Biochemist: The target is the bacterial periplasmic nitrate reductase chaperone NapD: MIVSGVVIETLPGSADVVAARLRAVAQIAVEGSDGDCRLAAIWEGESGEALERFAEDLLAGDEQILGVFPVYVGEDEE

The starting minibinder is: MIEELLELLANFDPENVEEYIEDLIEFFKEFEEEIPDPEKIEKIREQFQELKRIIAEAKNGDGGSENRRKYKRKLLAIGLRIALIVTQ

The predicted pose of the binder on its target:
Amino acid sequence: MIVSGVVIETLPGSADVVAARLRAVAQIAVEGSDGDCRLAAIWEGESGEALERFAEDLLAGDEQILGVFPVYVGEDEE
Amino acid sequence: MIEELLELLANFDPENVEEYIEDLIEFFKEFEEEIPDPEKIEKIREQFQELKRIIAEAKNGDGGSENRRKYKRKLLAIGLRIALIVTQ
């Protein structure tokens, strides 16, 4: 089990709209926003490969998401 | 610097609170020295005060065992908000 802190970059002005859409996604929790183009979120999943696939899916499915950048990755003791 | 703070917060241990607080104080001093914008420093200070409140809650509250993961997540979340402020 892995936990990651990620920064999600969006199109300018789109951070809050993207954050609202991410509320429907169970694996990630948005924890902060700059109100413009960056979100901070916590992702939980099985592996780093699962995080990479999650990021690819987000980028493919949401034109307003420009990137998903892990800034912390660690093992969850569960 | 931010990566080290995130690592510290993600690995919170309520049995070492005193040392943990000392480390947080040192991190805040480093941010004060490196960031000239007083508005950013004040925002970061507010987040560090919140970190200290959550740590005190974790130690004094419900004993912390089953809630340890919850407090680690709260601390990591605040660390990520600090990261957003720093990179603005």
């Amino acid at each position: 089990m892995i936990v990651s802190g990620v920064v999600i970059e969006t199109l300018p002005g789109s951070a809050d709209v993207v954050a609202a859409r991410l509320r429907a996604v169970a694996q990630i929790a948005v924890e902060g926003s700059d109100g413009d183009c960056r979100l901070a979120a916590i992702w939980e999943g099985e592996s780093g490969e699962a995080l990479e696939r999650f990021a690819e899916d987000l980028l493919a499915g949401d034109e307003q998401i420009l990137g998903v950048f892990p800034v912390y990755v660690g093992e969850d003791e569960e | 610097m931010i990566e080290e703070l995130l690592e510290l917060l993600a690995n919170f241990d309520p049995e070492n609170v005193e040392e943990y607080i000392e480390d947080l104080i040192e991190f805040f001093k480093e941010f004060e020295e490196e960031i000239p914008d007083p508005e950013k420093i004040e925002k970061i200070r507010e987040q560090f005060q919140e970190l200290k409140r959550i740590i005190a809650e974790a130690k004094n509250g419900d004993g912390g065992s089953e809630n340890r993961r919850k407090y680690k997540r709260k601390l990591l979340a605040i660390g990520l908000r600090i990261a957003l402020i720093v990179t603005q």

All structures and binding outcomes here are computed predictions, not measurements.

In the first step, does the N11R, R73K variant hold onto the target as well as the starting design, our first template?

Structural biologist: No, it is predicted to hold on less well. Binder Arg73, on helix 4, lies against target Val3 and Ile42 and forms salt bridges with Glu44 and Asp76. Lysine keeps only Glu44, perhaps because it lacks arginine's broad charged group. On helix 1, N11R loses a faint contact with target Tyr72, so either replacement could contribute.

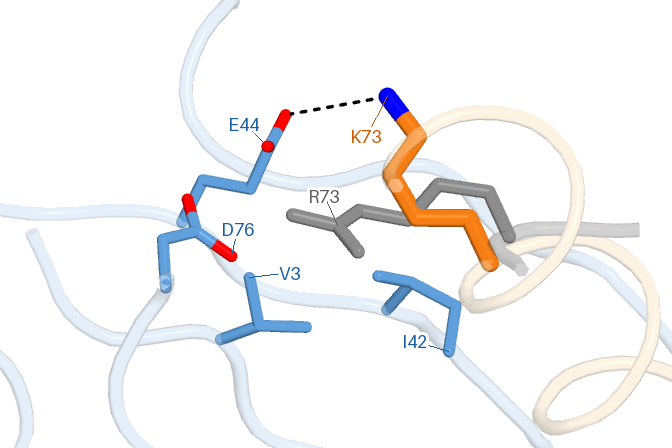
R73K near target Val3, Ile42, Glu44 and Asp76, with the old side chain gray, the new one orange and target residues blue. In every panel, a dashed line is a polar contact in that particular model; the description keeps to bonds found in a majority of the models.

Biochemist: How does N11K with A77M stack up against the template?

Structural biologist: Far behind it in predicted binding. Binder Ala77, on helix 4, sits against target Glu31, where methionine may be too large. The variant cannot be placed reliably, however, so that remains a guess.

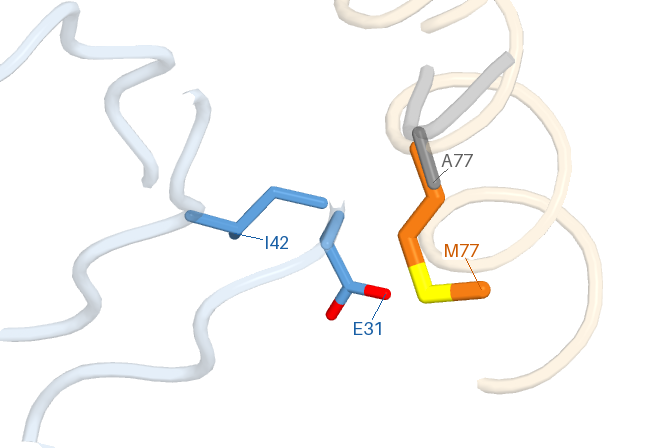
A77M with target Glu31 and Ile42.

Biochemist: Does R73W with L84W retain, exceed or fall short of the template's binding?

Structural biologist: It is predicted to fall far short, with no dependable bound arrangement. Tryptophan cannot supply binder Arg73's salt bridges. It may also crowd the site of binder Leu84, further along helix 4, against target Gly32, Ser33, Leu39 and Ala40.

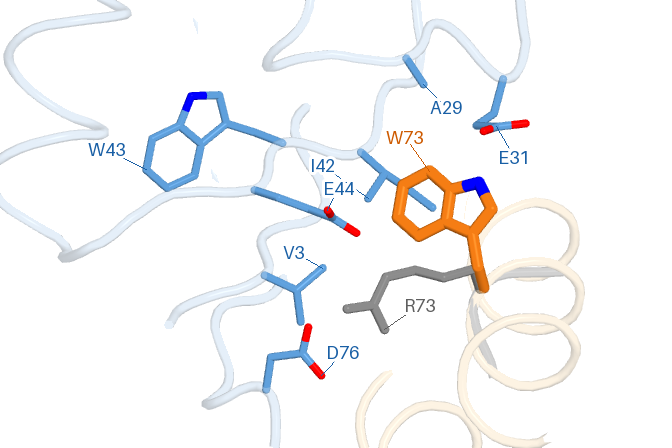
R73W overlaid on the template's pose, with target Val3, Ala29, Glu31, Ile42, Trp43, Glu44 and Asp76.

Biochemist: With L51I and A83L, is binding tightened or loosened?

Structural biologist: Tightened, by the look of the prediction, and this becomes the template. Binder Ala83, on helix 4, has no lasting target contact, whereas leucine reaches target Val71, plausibly burying more nonpolar surface. Binder position 51, on helix 3, stays off the interface, though an indirect contribution is possible.

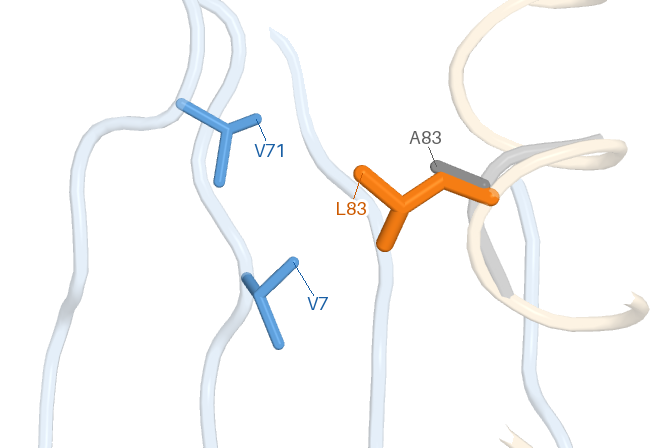
A83L with target Val7 and Val71.

Biochemist: If R73N and Q88H were made, would you call the result a stronger or weaker binder?

Structural biologist: Weaker, as modelled. Short, neutral asparagine trades binder Arg73's packing and salt bridges for a hydrogen bond to target Glu44. At the binder's tail, Gln88 rests on target Asp34, while histidine only grazes Asp34 and Arg38. Binder Leu80 and Leu84 also lose target Ile42 and Leu39, respectively.

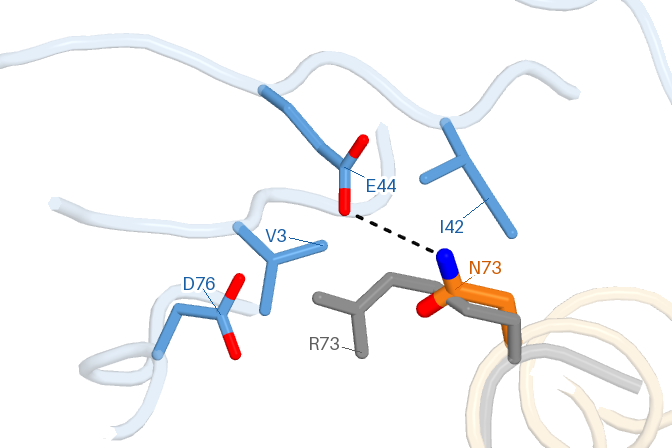
R73N with target Val3, Ile42, Glu44 and Asp76.

Biochemist: Does the D23L, T87L variant still hold on as well as before?

Structural biologist: Yes, and even better in the prediction, so both replacements are kept. Binder Thr87, on helix 4, hydrogen-bonds to target Arg38; leucine packs against that residue instead, perhaps suiting the nonpolar stretch of its side chain. The gain comes despite a lost salt bridge between binder Lys72 and target Glu77. D23L, on helix 2, makes no steady contact, and its share is unknown.

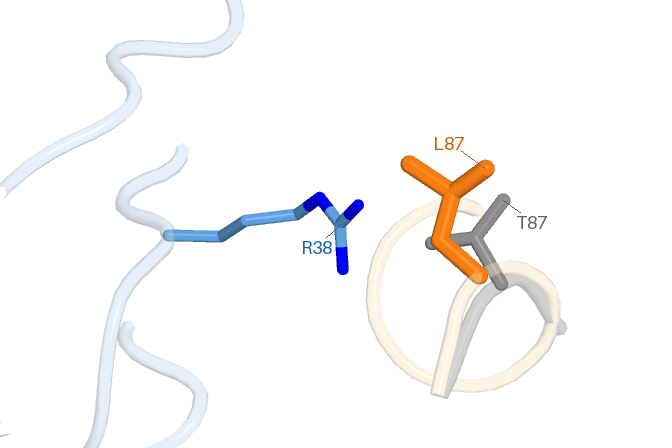
T87L with target Arg38.

Biochemist: How does L6V with N11V compare with the template?

Structural biologist: Behind it in computed binding. On helix 1, binder Leu6 lies against target Val71 and Tyr72, and binder Asn11 now hydrogen-bonds to that tyrosine. Both valines merely brush it, probably because valine is shorter than leucine and its side chain cannot hydrogen-bond.

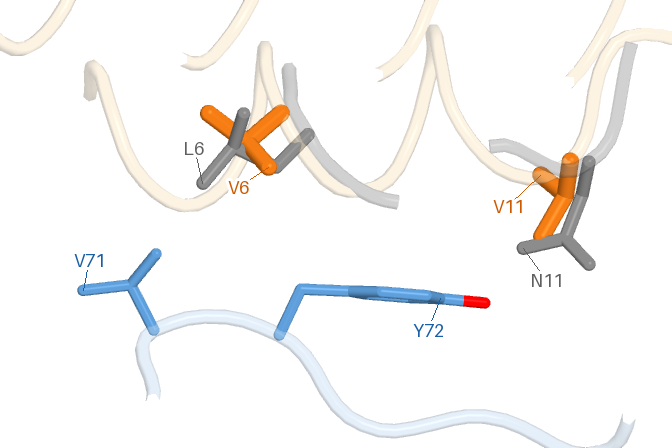
L6V and N11V with target Val71 and Tyr72.

Biochemist: Does E7S with I41L retain, exceed or fall short of the template's binding?

Structural biologist: It is predicted to retain it, and the template stays unchanged. Glutamate and serine at binder position 7, on helix 1, both touch target Tyr72, suggesting that this contact needs no charge. Binder position 41, on helix 3, has no steady target contact either way.

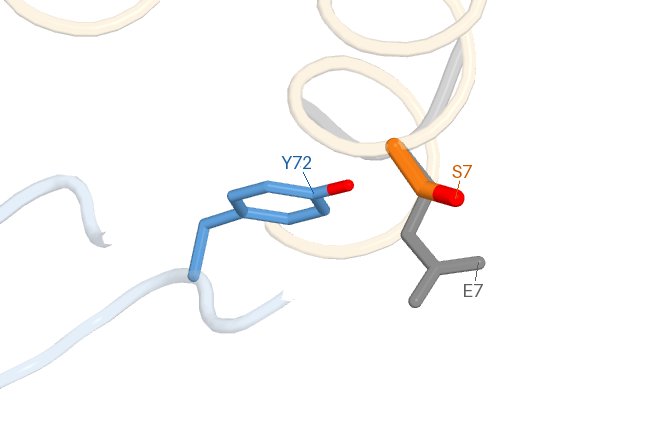
E7S with target Tyr72.

Biochemist: With L6H and L84V, is binding tightened or loosened?

Structural biologist: Greatly loosened, according to the model. Binder His6 only skims target Val71, and binder Ala10 and Asn11 lose target Tyr72. Binder Val84 keeps target Arg38 and Ala40 but exchanges Gly32, Ser33 and Leu39 for Val7 and Asp34. Leucine's nonpolar reach may matter at both positions.

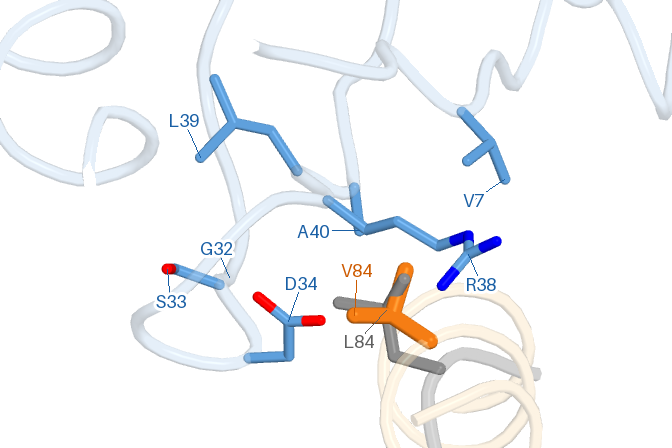
L84V with target Val7, Gly32, Ser33, Asp34, Arg38, Leu39 and Ala40.

Biochemist: Would R81Y with L87I make a stronger or weaker binder?

Structural biologist: Much weaker, by prediction. Binder Arg81, on helix 4, holds target Glu31 through a salt bridge and a hydrogen bond to its backbone. Uncharged tyrosine loses both and hardly reaches target Ser33 and Ala40. Binder Ile87 still meets target Arg38, making R81Y the likelier cause, though it is not isolated. Binder Leu6, Ala10 and Asn11 also give up target Tyr72, which binder Phe12 and Lys72 contact instead.

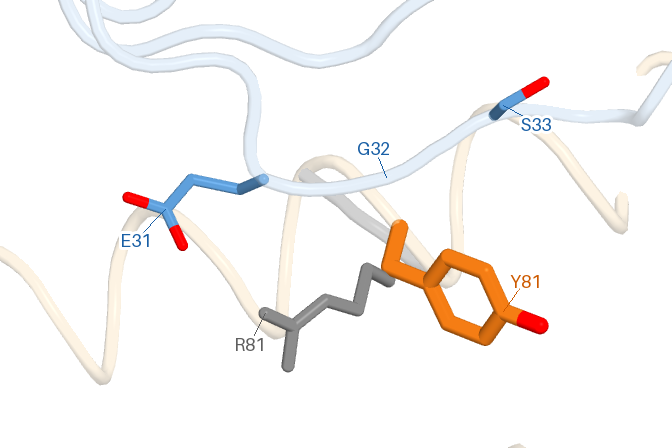
R81Y with target Glu31, Gly32 and Ser33.

Biochemist: Does the E7K, L84F variant hold on as well as the template?

Structural biologist: No, it is expected to hold on far less well. Binder Lys7 still touches target Tyr72, and binder Phe84 keeps leucine's partners while adding target Val7. Yet binder Leu6, Arg73 and Leu87 lose their packing against target Val71, Ile42 and Arg38, respectively. The larger ring may shift how the binder sits, although E7K could contribute.

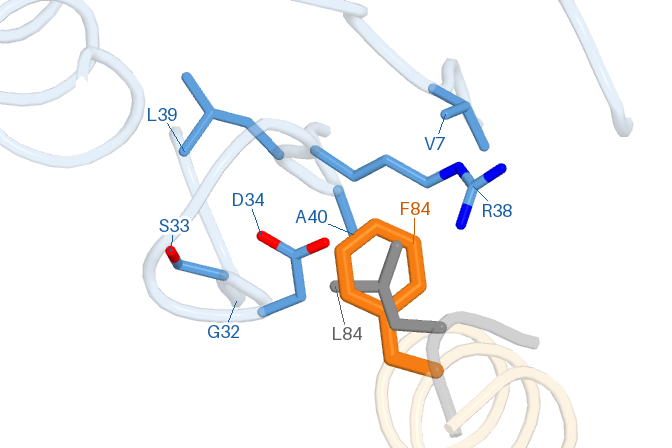
L84F with target Val7, Gly32, Ser33, Asp34, Arg38, Leu39 and Ala40.

Biochemist: How does R69Y with L80V stack up?

Structural biologist: Behind the template in modelled binding. Both sit on helix 4. Binder Arg69 forms salt bridges with target Glu44 and Asp76; tyrosine touches both and hydrogen-bonds to Glu44, but offers no charge. Binder Val80 keeps target Gly5 and adds Ala40 and Val71, while binder Arg73 swaps target Asp76 for Glu31. Lost charge pairing may outweigh the added packing.

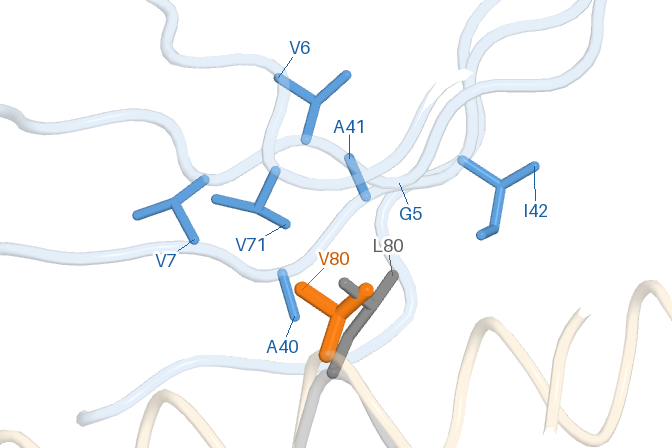
L80V with target Gly5, Val6, Val7, Ala40, Ala41, Ile42 and Val71.

Biochemist: Does Y20S with G61A retain, exceed or fall short of the template's binding?

Structural biologist: It exceeds it in the prediction and becomes the template. Neither binder position 20, on helix 2, nor 61, in a loop, steadily touches the target before or after, so contacts do not explain the gain.

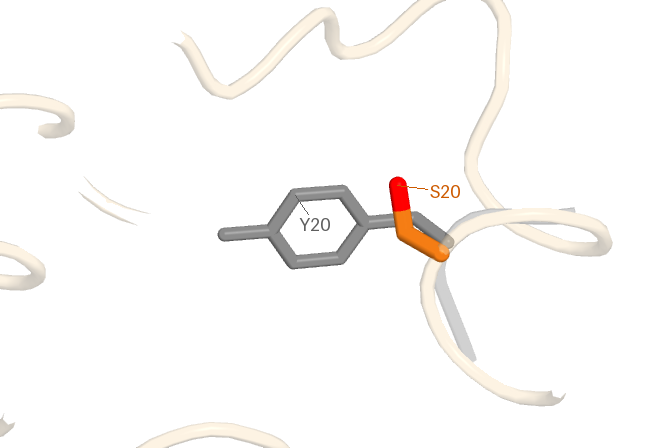
Y20S, with no target residue near enough to draw.

Biochemist: With L76V and L84N, is binding tightened or loosened?

Structural biologist: Sharply loosened, as computed, with no trustworthy placement on the target. Binder Leu76, on helix 4, normally rests on target Ile42 and Tyr72, which valine may struggle to reach. Asparagine at binder position 84 would put a polar amide where leucine packs, and burying it could be costly.

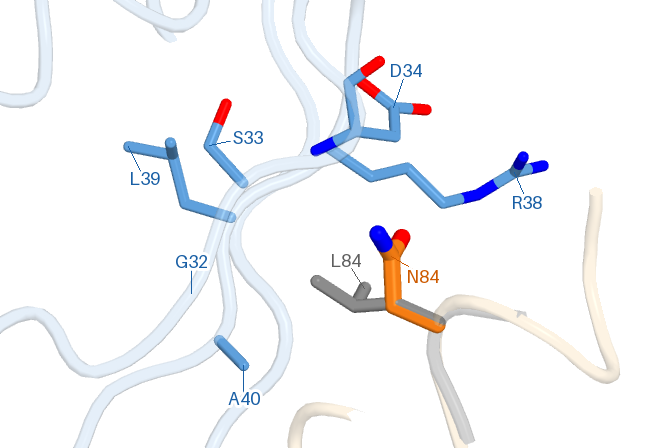
L84N overlaid on the template's pose, with target Gly32, Ser33, Asp34, Arg38, Leu39 and Ala40.

Biochemist: Would you call the E7W, L80I variant stronger or weaker?

Structural biologist: Neither; predicted binding is comparable, so the template stands. Binder Trp7, like Glu7 in this template, only grazes target Tyr72. Binder Ile80 keeps target Gly5 and adds Ala40, suggesting room for a similar nonpolar side chain. Binder Arg69 loses salt bridges to target Asp76 and Glu78, while binder Arg68 gains one to target Glu77, perhaps compensating.

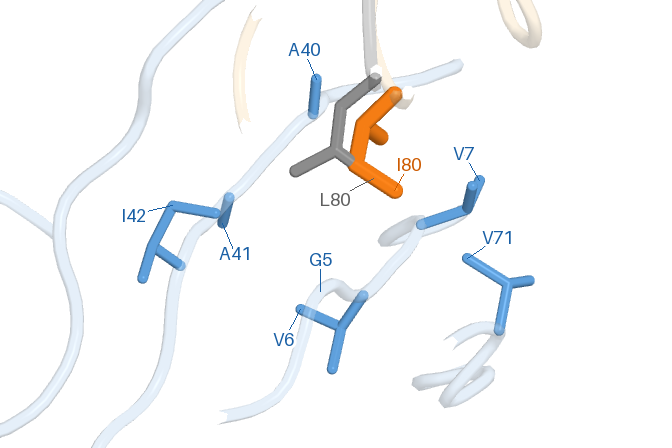
L80I with target Gly5, Val6, Val7, Ala40, Ala41, Ile42 and Val71.

Biochemist: Does the A10L, L87R variant still hold on as well as before?

Structural biologist: No, its predicted hold is far poorer. Binder Arg87 exchanges leucine's packing on target Arg38 for a backbone hydrogen bond, and the like charges may repel. Binder Leu10 touches target Tyr72 as alanine does, but its bulk may displace helix 1: binder Leu6 loses target Val71, and binder Asn11 loses its hydrogen bond to target Tyr72.

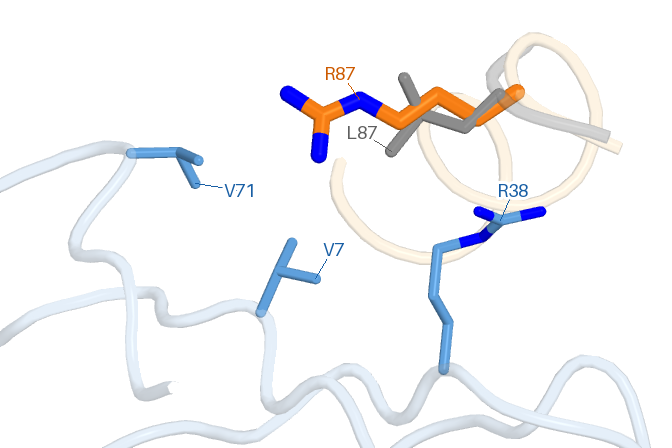
L87R with target Val7, Arg38 and Val71.

Biochemist: Which design is best overall?

Structural biologist: The template carrying Y20S, D23L, L51I, G61A, A83L and T87L, which has a confidently modelled interface and is predicted to bind far better than the start: MIEELLELLANFDPENVEESIELLIEFFKEFEEEIPDPEKIEKIREQFQEIKRIIAEAKNADGGSENRRKYKRKLLAIGLRILLIVLQ

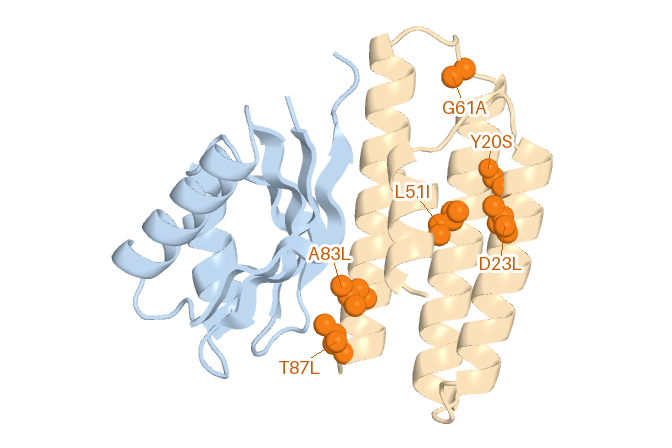
The final complex, with the target pale blue, the binder pale orange and side chains that differ from the start as orange spheres.

Biochemist: What does this target want from a binder?

Structural biologist: The predictions favor a leucine-rich face on binder helix 4: Leu76 against target Ile42 and Tyr72, leucine or isoleucine at 80 over target Gly5, Leu83 against target Val7 and Val71, Leu84 in the patch around target Gly32 and Ala40, and Leu87 along target Arg38. They also favor binder arginines at 69 and 73, facing target Glu44 and the acidic tail, and at 81, facing target Glu31. On helix 1, binder Leu6, small Ala10 and hydrogen-bonding Asn11 gather around target Tyr72, while binder position 7 appears tolerant of serine or tryptophan.

Every step pairs two replacements, so individual preferences are inferences. Still, the predictions argue against replacing those arginines, shortening binder Leu6 or Leu76, enlarging binder Ala10 or Ala77, putting positive charge beside target Arg38, or making binder position 84 smaller, aromatic or polar.